# Design review: a nanobody against a DUF503 domain-containing protein

Target, a DUF503 domain-containing protein (possibly a single domain of it): MNVGVCKLTLRLPENQNLKGKRRVVKSLCERIRIKFNVAIAEVGNNDKWQVATLGITCVSNSNRQVEQALDQVISYIEVSRMDVEMVECEVEAISGF

Starting nanobody, numbered sequentially along the chain: QGQLVESGGGLVQPGGSLRLSCADAGDRFSRHVMAWYRQAPGKERELVARIGIIGKTKYADFVKGRFTISRDNAKSTLYLQMNSLKPEDTAMYYCARETVSSSGDLLLYWGQGTRVTVSA

Backbone model:
């Protein structure tokens, strides 16, 4: 069993309140859950207006498949919204479960 | 974090080309958005080009297609190909690695810079 994990840090430089940030992040997470076979949630900077940290996970019987799935999600996020900028990402594929 | 070391600067004629490199000695290069900035004497640092973790690029308006940013994650190296250089491109060029501080602010980790001089 292979598990893919991604921790992704996003900026929302034009957002001006917490409610607005949560609306953008919720919408992004909902669309990702629909389009991709992954679990996703905001896992850090939850109280920040202009920063969000997302956790993304998937499972497969192939490290290649988990890495490919995470790469597709990252690509989608990077191009999907003008009001969101990706800053850093940590990706790990874990095997041997 | 690993040190960023720029190279490839020098003196070049107008219309000439240079390729800048930035080597990252650390093991975190592939995890970050990387950028080139420049600073002319008496001016503030300004963004030249930015490249995303998976390779999406963004350029300052003054670049106008003359420069190309790229990255090689296997070699932990960032590149800037500069063509059709103009005297106004004369500046110190800096490699930068983007991260976010604990307070949520954009934080740039800078290299030492490499000098580019464009003159007849």
């Amino acid at each position: 069993m292979n598990v893919g994990v991604c921790k992704l840090t996003l900026r929302l430089p034009e957002n001006q309140n917490l409610k607005g940030k949560r609306r953008v992040v919720k919408s992004l997470c909902e669309r990702i859950r629909i389009k991709f076979n992954v679990a996703i949630a905001e896992v850090g900077n939850n109280d920040k207006w202009q920063v969000a940290t997302l956790g993304i996970t998937c499972v497969s019987n192939s490290n290649r498949q988990v890495e490919q799935a995470l790469d597709q999600v990252i690509s989608y996020i990077e191009v999907s919204r003008m009001d969101v900028e990706m800053v850093e990402c940590e990706v790990e594929a874990i095997s041997g479960f | 974090q690993g040190q960023l070391v720029e190279s490839g600067g020098g003196l070049v004629q107008p219309g000439g080309s240079l390729r800048l490199s930035c080597a990252d000695a650390g093991d975190r290069f592939s995890r970050h958005v990387m950028a080139w900035y420049r600073q002319a004497p008496g001016k503030e640092r300004e963004l030249v080009a930015r490249i995303g973790i998976i390779g999406k690029t963004k350029y300052a308006d003054f670049v106008k297609g003359r420069f190309t940013i790229s990255r090689d994650n296997a070699k932990s190296t960032l590149y800037l190909q500069m063509n059709s250089l103009k005297p106004e491109d004369t500046a110190m060029y800096y490699c930068a690695r983007e991260t976010v501080s604990s307070s949520g602010d954009l934080l740039l980790y800078w290299g030492q810079g490499t000098r580019v001089t464009v003159s007849a």

All structures and binding outcomes here came from computed models of the complex, not from measurement.

## CDR3 and the target's strands

The binder was first changed by two mutations, threonine 99 to tyrosine and serine 102 to tryptophan, and predicted binding was impaired. Thr99 had hydrogen-bonded to target Glu88, while Ser102 only grazed target Asn45 and Lys48. The candidate could not be placed reliably on the target, and either substitution may have been responsible. The starting design remained the parent, the best design so far and the basis for the next candidate.

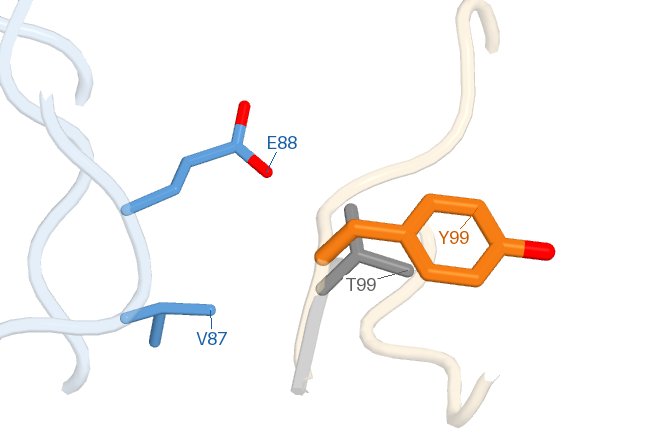
Threonine 99 to tyrosine beside target Val87 and Glu88, with the old side chain gray, the new one orange and target residues blue. Here and below, any dashes link polar atoms that lie close in one sampled model; some don't hold up in repeat predictions, and the text doesn't count them.

Introducing valine 100 to phenylalanine sharply lowered predicted affinity. Val100 had nestled against target Thr9, Arg11, Val51 and Val87, and the mutant had no dependable binding mode. A rigid aromatic ring probably did not fit this patch of strands.

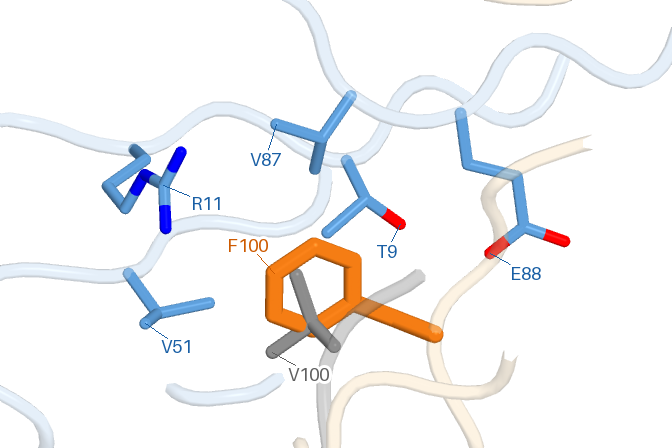
Valine 100 to phenylalanine among target Thr9, Arg11, Val51, Val87 and Glu88.

## CDR1 and CDR2 along the strand and helix

With histidine 32 to arginine and glycine 52 to alanine, the target was expected to be held far more weakly. His32 had rested against target Glu88 and hydrogen-bonded to it, while Gly52 lay just within reach of target Glu78. Arginine might seem a natural partner for glutamate, but no trustworthy complex emerged, and the two mutations' effects could not be separated.

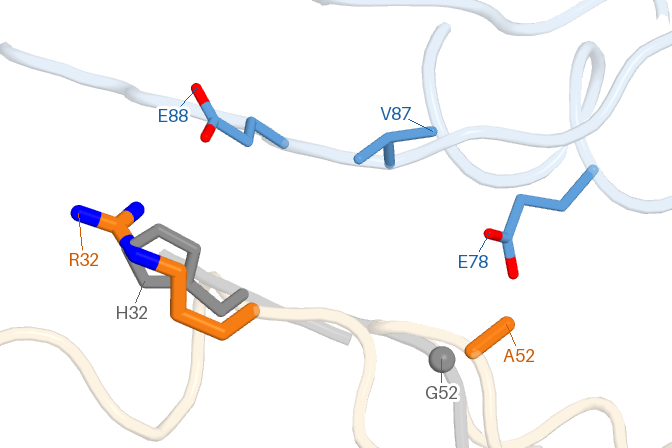
Histidine 32 to arginine and glycine 52 to alanine, with target Glu78, Val87 and Glu88.

Arginine 31 to tryptophan and glycine 52 to histidine, applied together, yielded a looser predicted binder. Arg31 had made a backbone-to-backbone hydrogen bond with target Cys89 and lain against target Glu90 in a salt bridge. Tryptophan could not supply that charge, and histidine may have crowded position 52, but the modelled placement was too uncertain to tell.

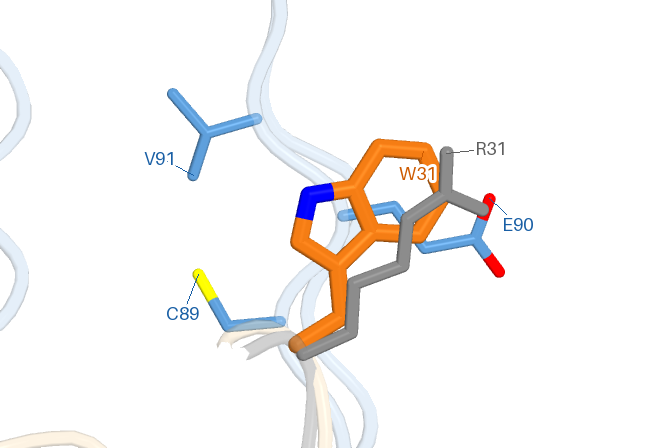
Arginine 31 to tryptophan near target Cys89, Glu90 and Val91.

The affinity of the arginine 50 to phenylalanine variant was estimated to be far below the parent's. Arg50 had donated a hydrogen bond to the backbone of target Met86. A phenylalanine side chain has no donor, which may explain why the candidate found no convincing position on the target.

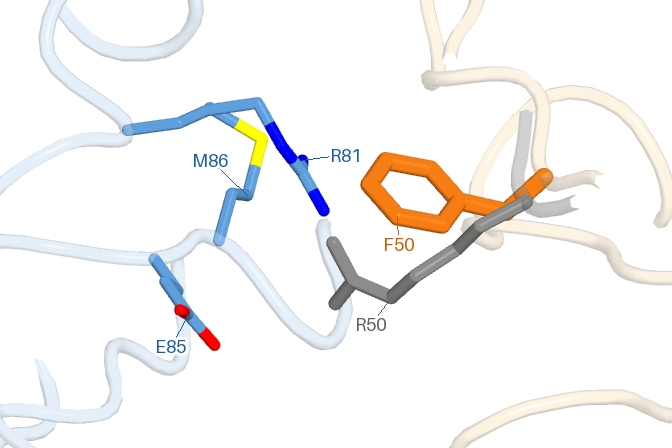
Arginine 50 to phenylalanine with target Arg81, Glu85 and Met86.

The binder was next changed by isoleucine 54 to valine, and predicted binding was enhanced. Ile54 had leaned on Ile74, Ser75 and Glu78 of the target's helix. Valine gave up Ile74, kept the others and added a hydrogen bond from its backbone to Glu78, suggesting that the shorter side chain let the loop settle more favorably.

The effects spread. Binder Arg50 gained a salt bridge with target Glu85 while approaching the like charge of target Arg11, and binder Val33 reached target Met86. Binder Arg31 lost its hold on target Glu90, as did binder Val100 on target Val51. This candidate became the parent.

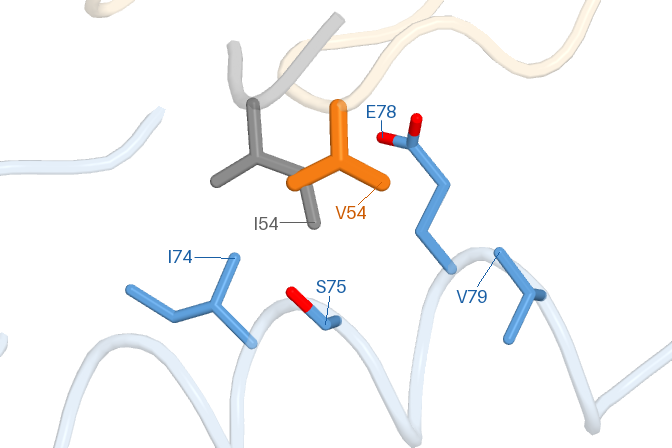
Isoleucine 54 to valine against target Ile74, Ser75, Glu78 and Val79.

## The strand face around target Arg11 and Glu88

Introducing valine 100 to phenylalanine with leucine 106 to glutamate greatly lowered computed affinity. In the parent, Val100 touched target Thr9, and Leu106 covered target Arg11 and Val87. Glutamate could in principle have paired with Arg11, but there was no reliable model to show it. The phenylalanine had already fared badly alone, so this said little about the glutamate.

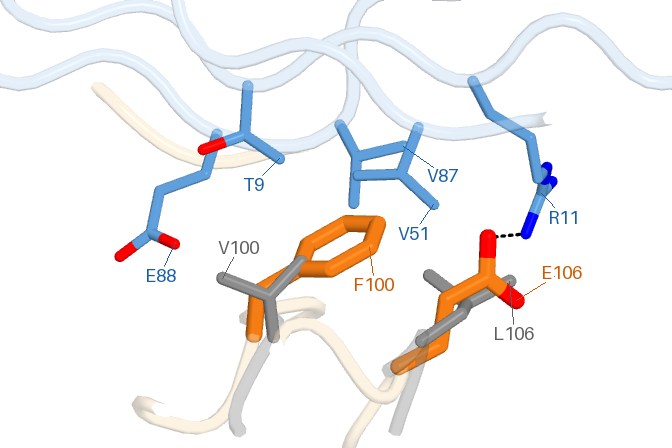
Valine 100 to phenylalanine and leucine 106 to glutamate, with target Thr9, Arg11, Val51, Val87 and Glu88.

Were threonine 99 to arginine adopted, the prediction was that the target would be held much more weakly. The hydrogen bond from Thr99 to target Glu88 disappeared, and arginine merely brushed target Val87 without forming a salt bridge. Binder His32 also lost its hydrogen bond to Glu88, and binder Val33 its contact with target Met86. The long side chain apparently disturbed a site suited to a short polar one.

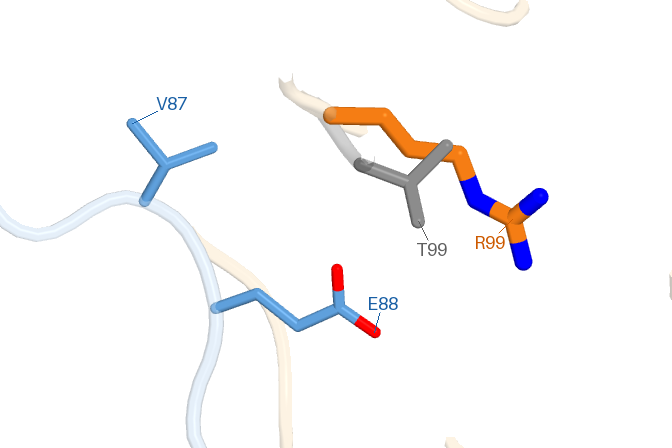
Threonine 99 to arginine beside target Val87 and Glu88.

## The end of the target's helix

Lysine 56 to arginine yielded a looser binder in the prediction. Lys56 had lain against target Glu78 and hydrogen-bonded to it through the binder's backbone. Arginine kept the packing but bonded instead to the backbone of target Glu78 and Arg81. These contacts did not readily explain the decline.

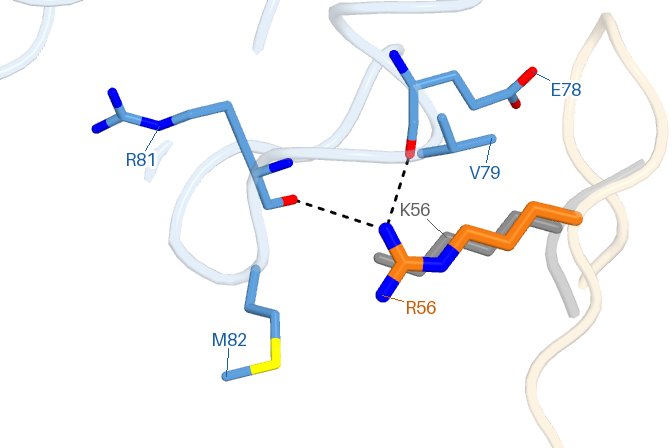
Lysine 56 to arginine near target Glu78, Val79, Arg81 and Met82.

## The strand face and its rim

The valine 100 to phenylalanine variant, now made alone on the Val54 parent, had a far lower estimated affinity than that parent. Valine's contact with target Thr9 gave way to an ill-defined complex. The ring thus appeared unsuitable in both backgrounds.

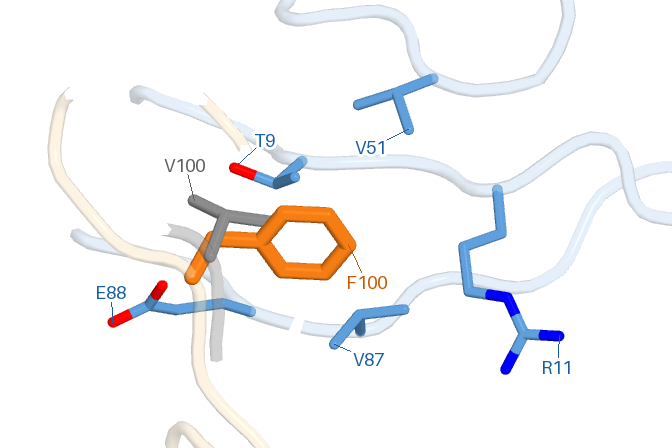
Valine 100 to phenylalanine with target Thr9, Arg11, Val51, Val87 and Glu88.

The binder was then changed by glycine 52 to histidine and glycine 104 to tyrosine, and a large predicted impairment followed. Gly52 had only skimmed target Glu78, and Gly104 target Lys48 and Val51. No credible arrangement was found for the mutant. Light contact need not mean spare room, and either glycine may have allowed a close approach or a turn that larger residues could not.

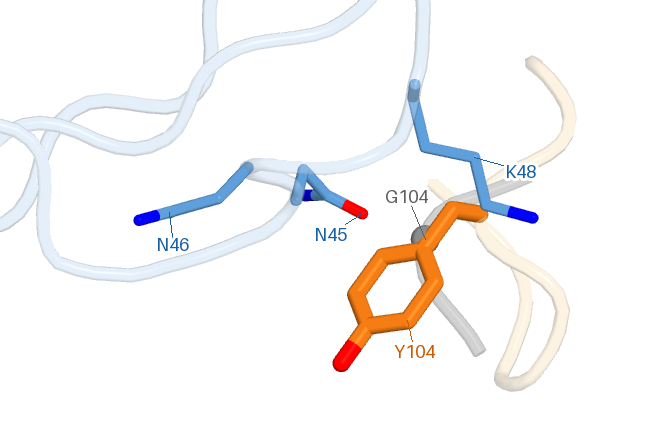
Glycine 104 to tyrosine near target Asn45, Asn46 and Lys48.

Introducing histidine 32 to phenylalanine steeply lowered predicted affinity. Phenylalanine kept a ring but lacked the nitrogens that let His32 hydrogen-bond to target Glu88, and the binding mode became uncertain. A larger, nonpolar ring was plausibly a poor neighbor for that carboxylate.

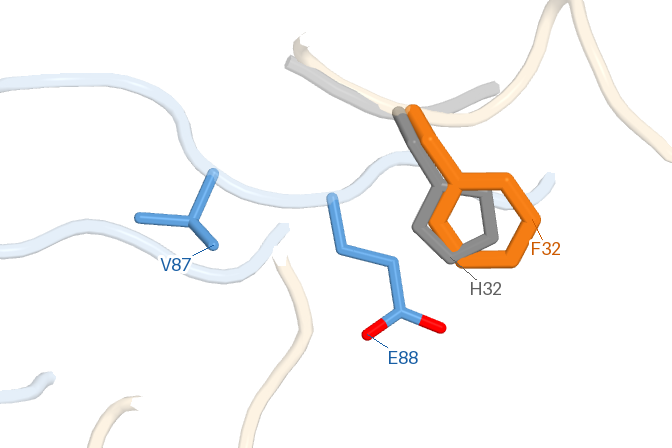
Histidine 32 to phenylalanine beside target Val87 and Glu88.

With valine 100 to lysine and leucine 106 to tyrosine, the target was expected to be held more tightly. Lys100 preserved the packing against target Thr9 and reached target Thr53 with a hydrogen bond, so a flexible chain seemed to fit where a rigid ring had not. Tyr106 retained leucine's contacts with target Arg11 and Val87 and added a hydrogen bond to Arg11. Binder Arg50 also no longer sat close to that arginine. Neither mutation could be credited alone, and both passed into the new parent.

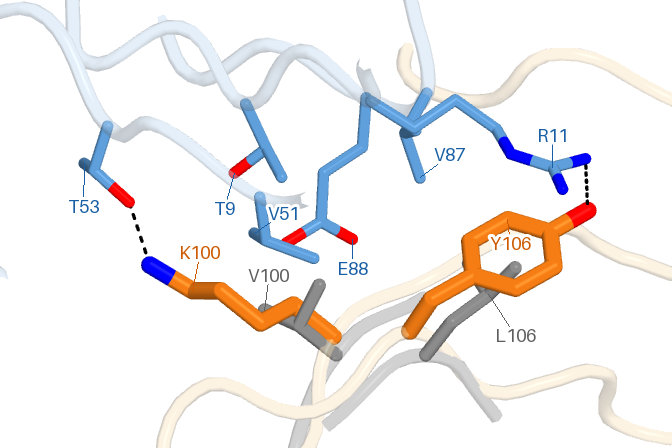
Valine 100 to lysine and leucine 106 to tyrosine, with target Thr9, Arg11, Val51, Thr53, Val87 and Glu88.

## The charged patch at target Glu85 and Arg11

Lysine 58 to arginine yielded a binder predicted to be about equivalent to the parent. Either side chain formed a salt bridge with target Glu85, suggesting that charge mattered more than shape there. Elsewhere, binder Lys56 gained contact with target Val79, and binder Tyr106 lost its hydrogen bond to target Arg11. Lys58 was retained.

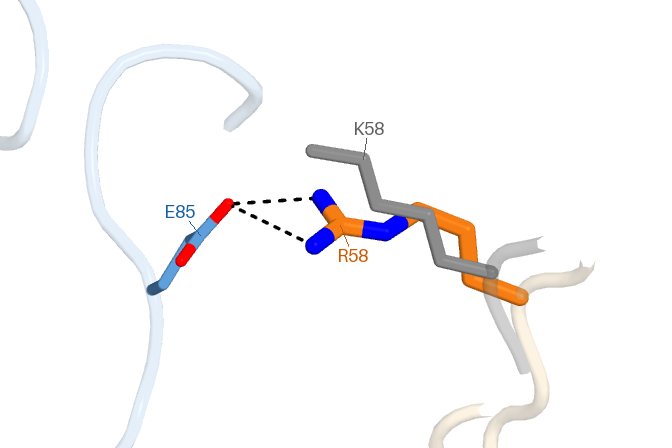
Lysine 58 to arginine with target Glu85.

The affinity of the tyrosine 106 to arginine variant was estimated to be much lower than the parent's. The mutation removed the ring that lay on target Arg11 and Val87 and put a positive charge in its place. Repulsion from Arg11 was a reasonable explanation, though the model was too unsettled to confirm it.

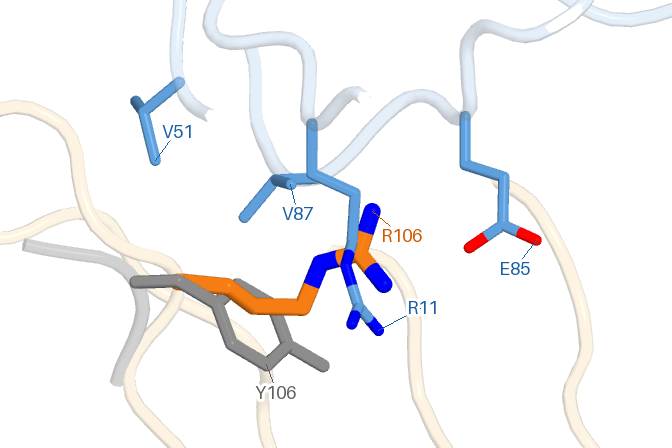
Tyrosine 106 to arginine, laid onto the parent's pose, with target Arg11, Val51, Glu85 and Val87.

## The strand from target Met86 to Glu88

The binder was changed by threonine 99 to lysine, and predicted binding was severely impaired. The hydroxyl that had bonded to target Glu88 was gone, and no reliable complex formed in the model. As with arginine, an opposite charge did not appear to make up for threonine's compact fit.

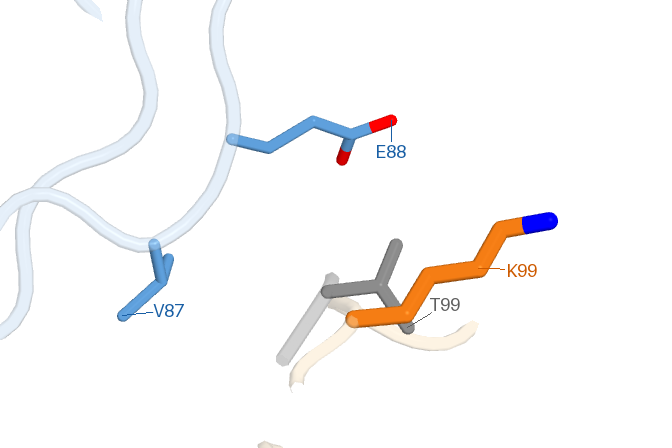
Threonine 99 to lysine beside target Val87 and Glu88.

Introducing glutamate 98 to arginine greatly reduced computed affinity. Glu98 had made only glancing contact with target Met86, Val87 and Glu88, and the mutant could not be positioned with confidence. Such faint contacts did not explain the loss, although Glu98 may have helped to shape CDR3.

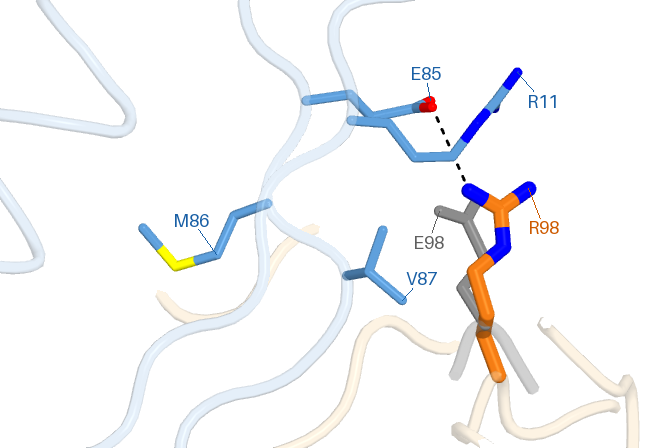
Glutamate 98 to arginine with target Arg11, Glu85, Met86 and Val87.

With histidine 32 to serine and lysine 100 to valine, the target was expected to be held about as tightly as before. Serine gave up histidine's hydrogen bond and packing with target Glu88, but binder Arg28 formed a salt bridge there, perhaps compensating. Valine stayed on target Thr9 and traded the bond to target Thr53 for contact with target Val51. Binder Asp105 lost its salt bridge with target Lys48. The parent kept His32 and Lys100, though neither appeared indispensable.

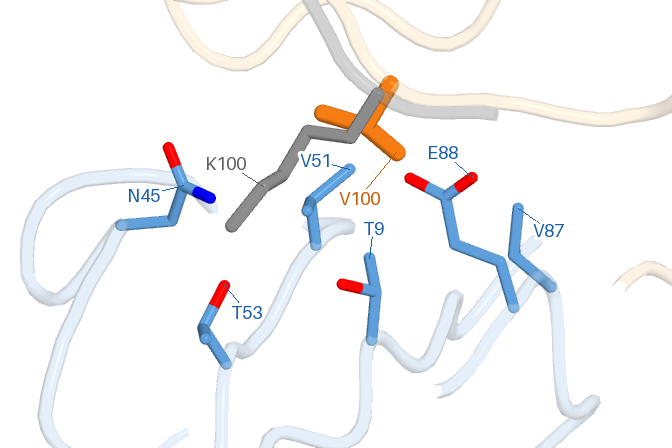
Lysine 100 to valine among target Thr9, Asn45, Val51, Thr53, Val87 and Glu88.

Valine 33 to alanine yielded a tighter predicted binder. Alanine kept the packing and the backbone-to-backbone hydrogen bond with target Val87 but no longer touched target Met86. Binder His32 and Tyr106 lost their hydrogen bonds to target Glu88 and Arg11, respectively. Binder Arg28 lost a salt bridge with target Glu90, and binder Glu98 came near the like charge of target Glu85. The contacts did not account for the gain, though a smaller side chain may have eased the backbone pairing. The mutation was kept.

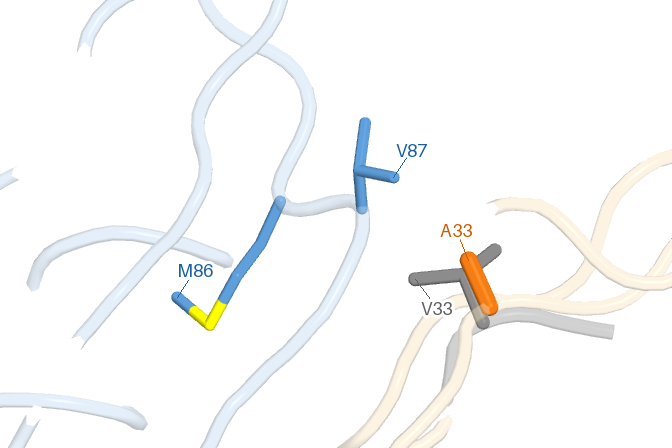
Valine 33 to alanine beside target Met86 and Val87.

## The interface as a whole

The best design overall combined valine 33 to alanine, isoleucine 54 to valine, valine 100 to lysine and leucine 106 to tyrosine. Its interface was modelled with confidence, and its predicted binding was far better than the starting design's.

Final nanobody: QGQLVESGGGLVQPGGSLRLSCADAGDRFSRHAMAWYRQAPGKERELVARIGIVGKTKYADFVKGRFTISRDNAKSTLYLQMNSLKPEDTAMYYCARETKSSSGDYLLYWGQGTRVTVSA

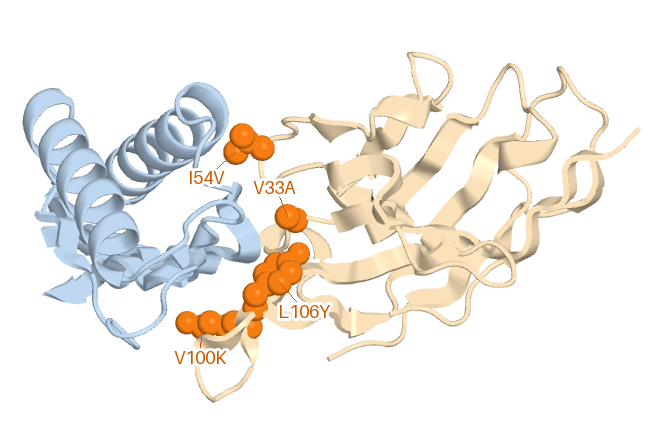
The whole final complex, with the target pale blue, the binder pale orange and the side chains that differ from the start as orange spheres.

Along the target's strand, the predictions favored backbone pairing of binder positions 31 and 33 with target Cys89 and Val87, with alanine preferred to valine at 33. At the helix, they favored valine over isoleucine at binder position 54, with the backbone of residues 53 to 56 bonding to target Glu78. Binder Ile53, which was never varied, lay against target Met86, Glu88 and Cys89.

Among the binder's other side chains, they favored arginine at 50 for target Glu85 and the Met86 backbone, either lysine or arginine at 58 for Glu85, and a short, polar threonine at 99 for target Glu88. Tyrosine at 106 suited target Arg11 and Val87, alongside lysine or valine at 100 against target Thr9.

The predictions disfavored phenylalanine at binder positions 32, 50 and 100, long basic residues at 99, and arginine at 56, 98 and 106. Replacing binder Gly52 or Gly104 also fared poorly, though only in paired mutations. Overall, they favored compact side chains where the backbones met, and a nearby target glutamate was not reason enough to add a positive charge.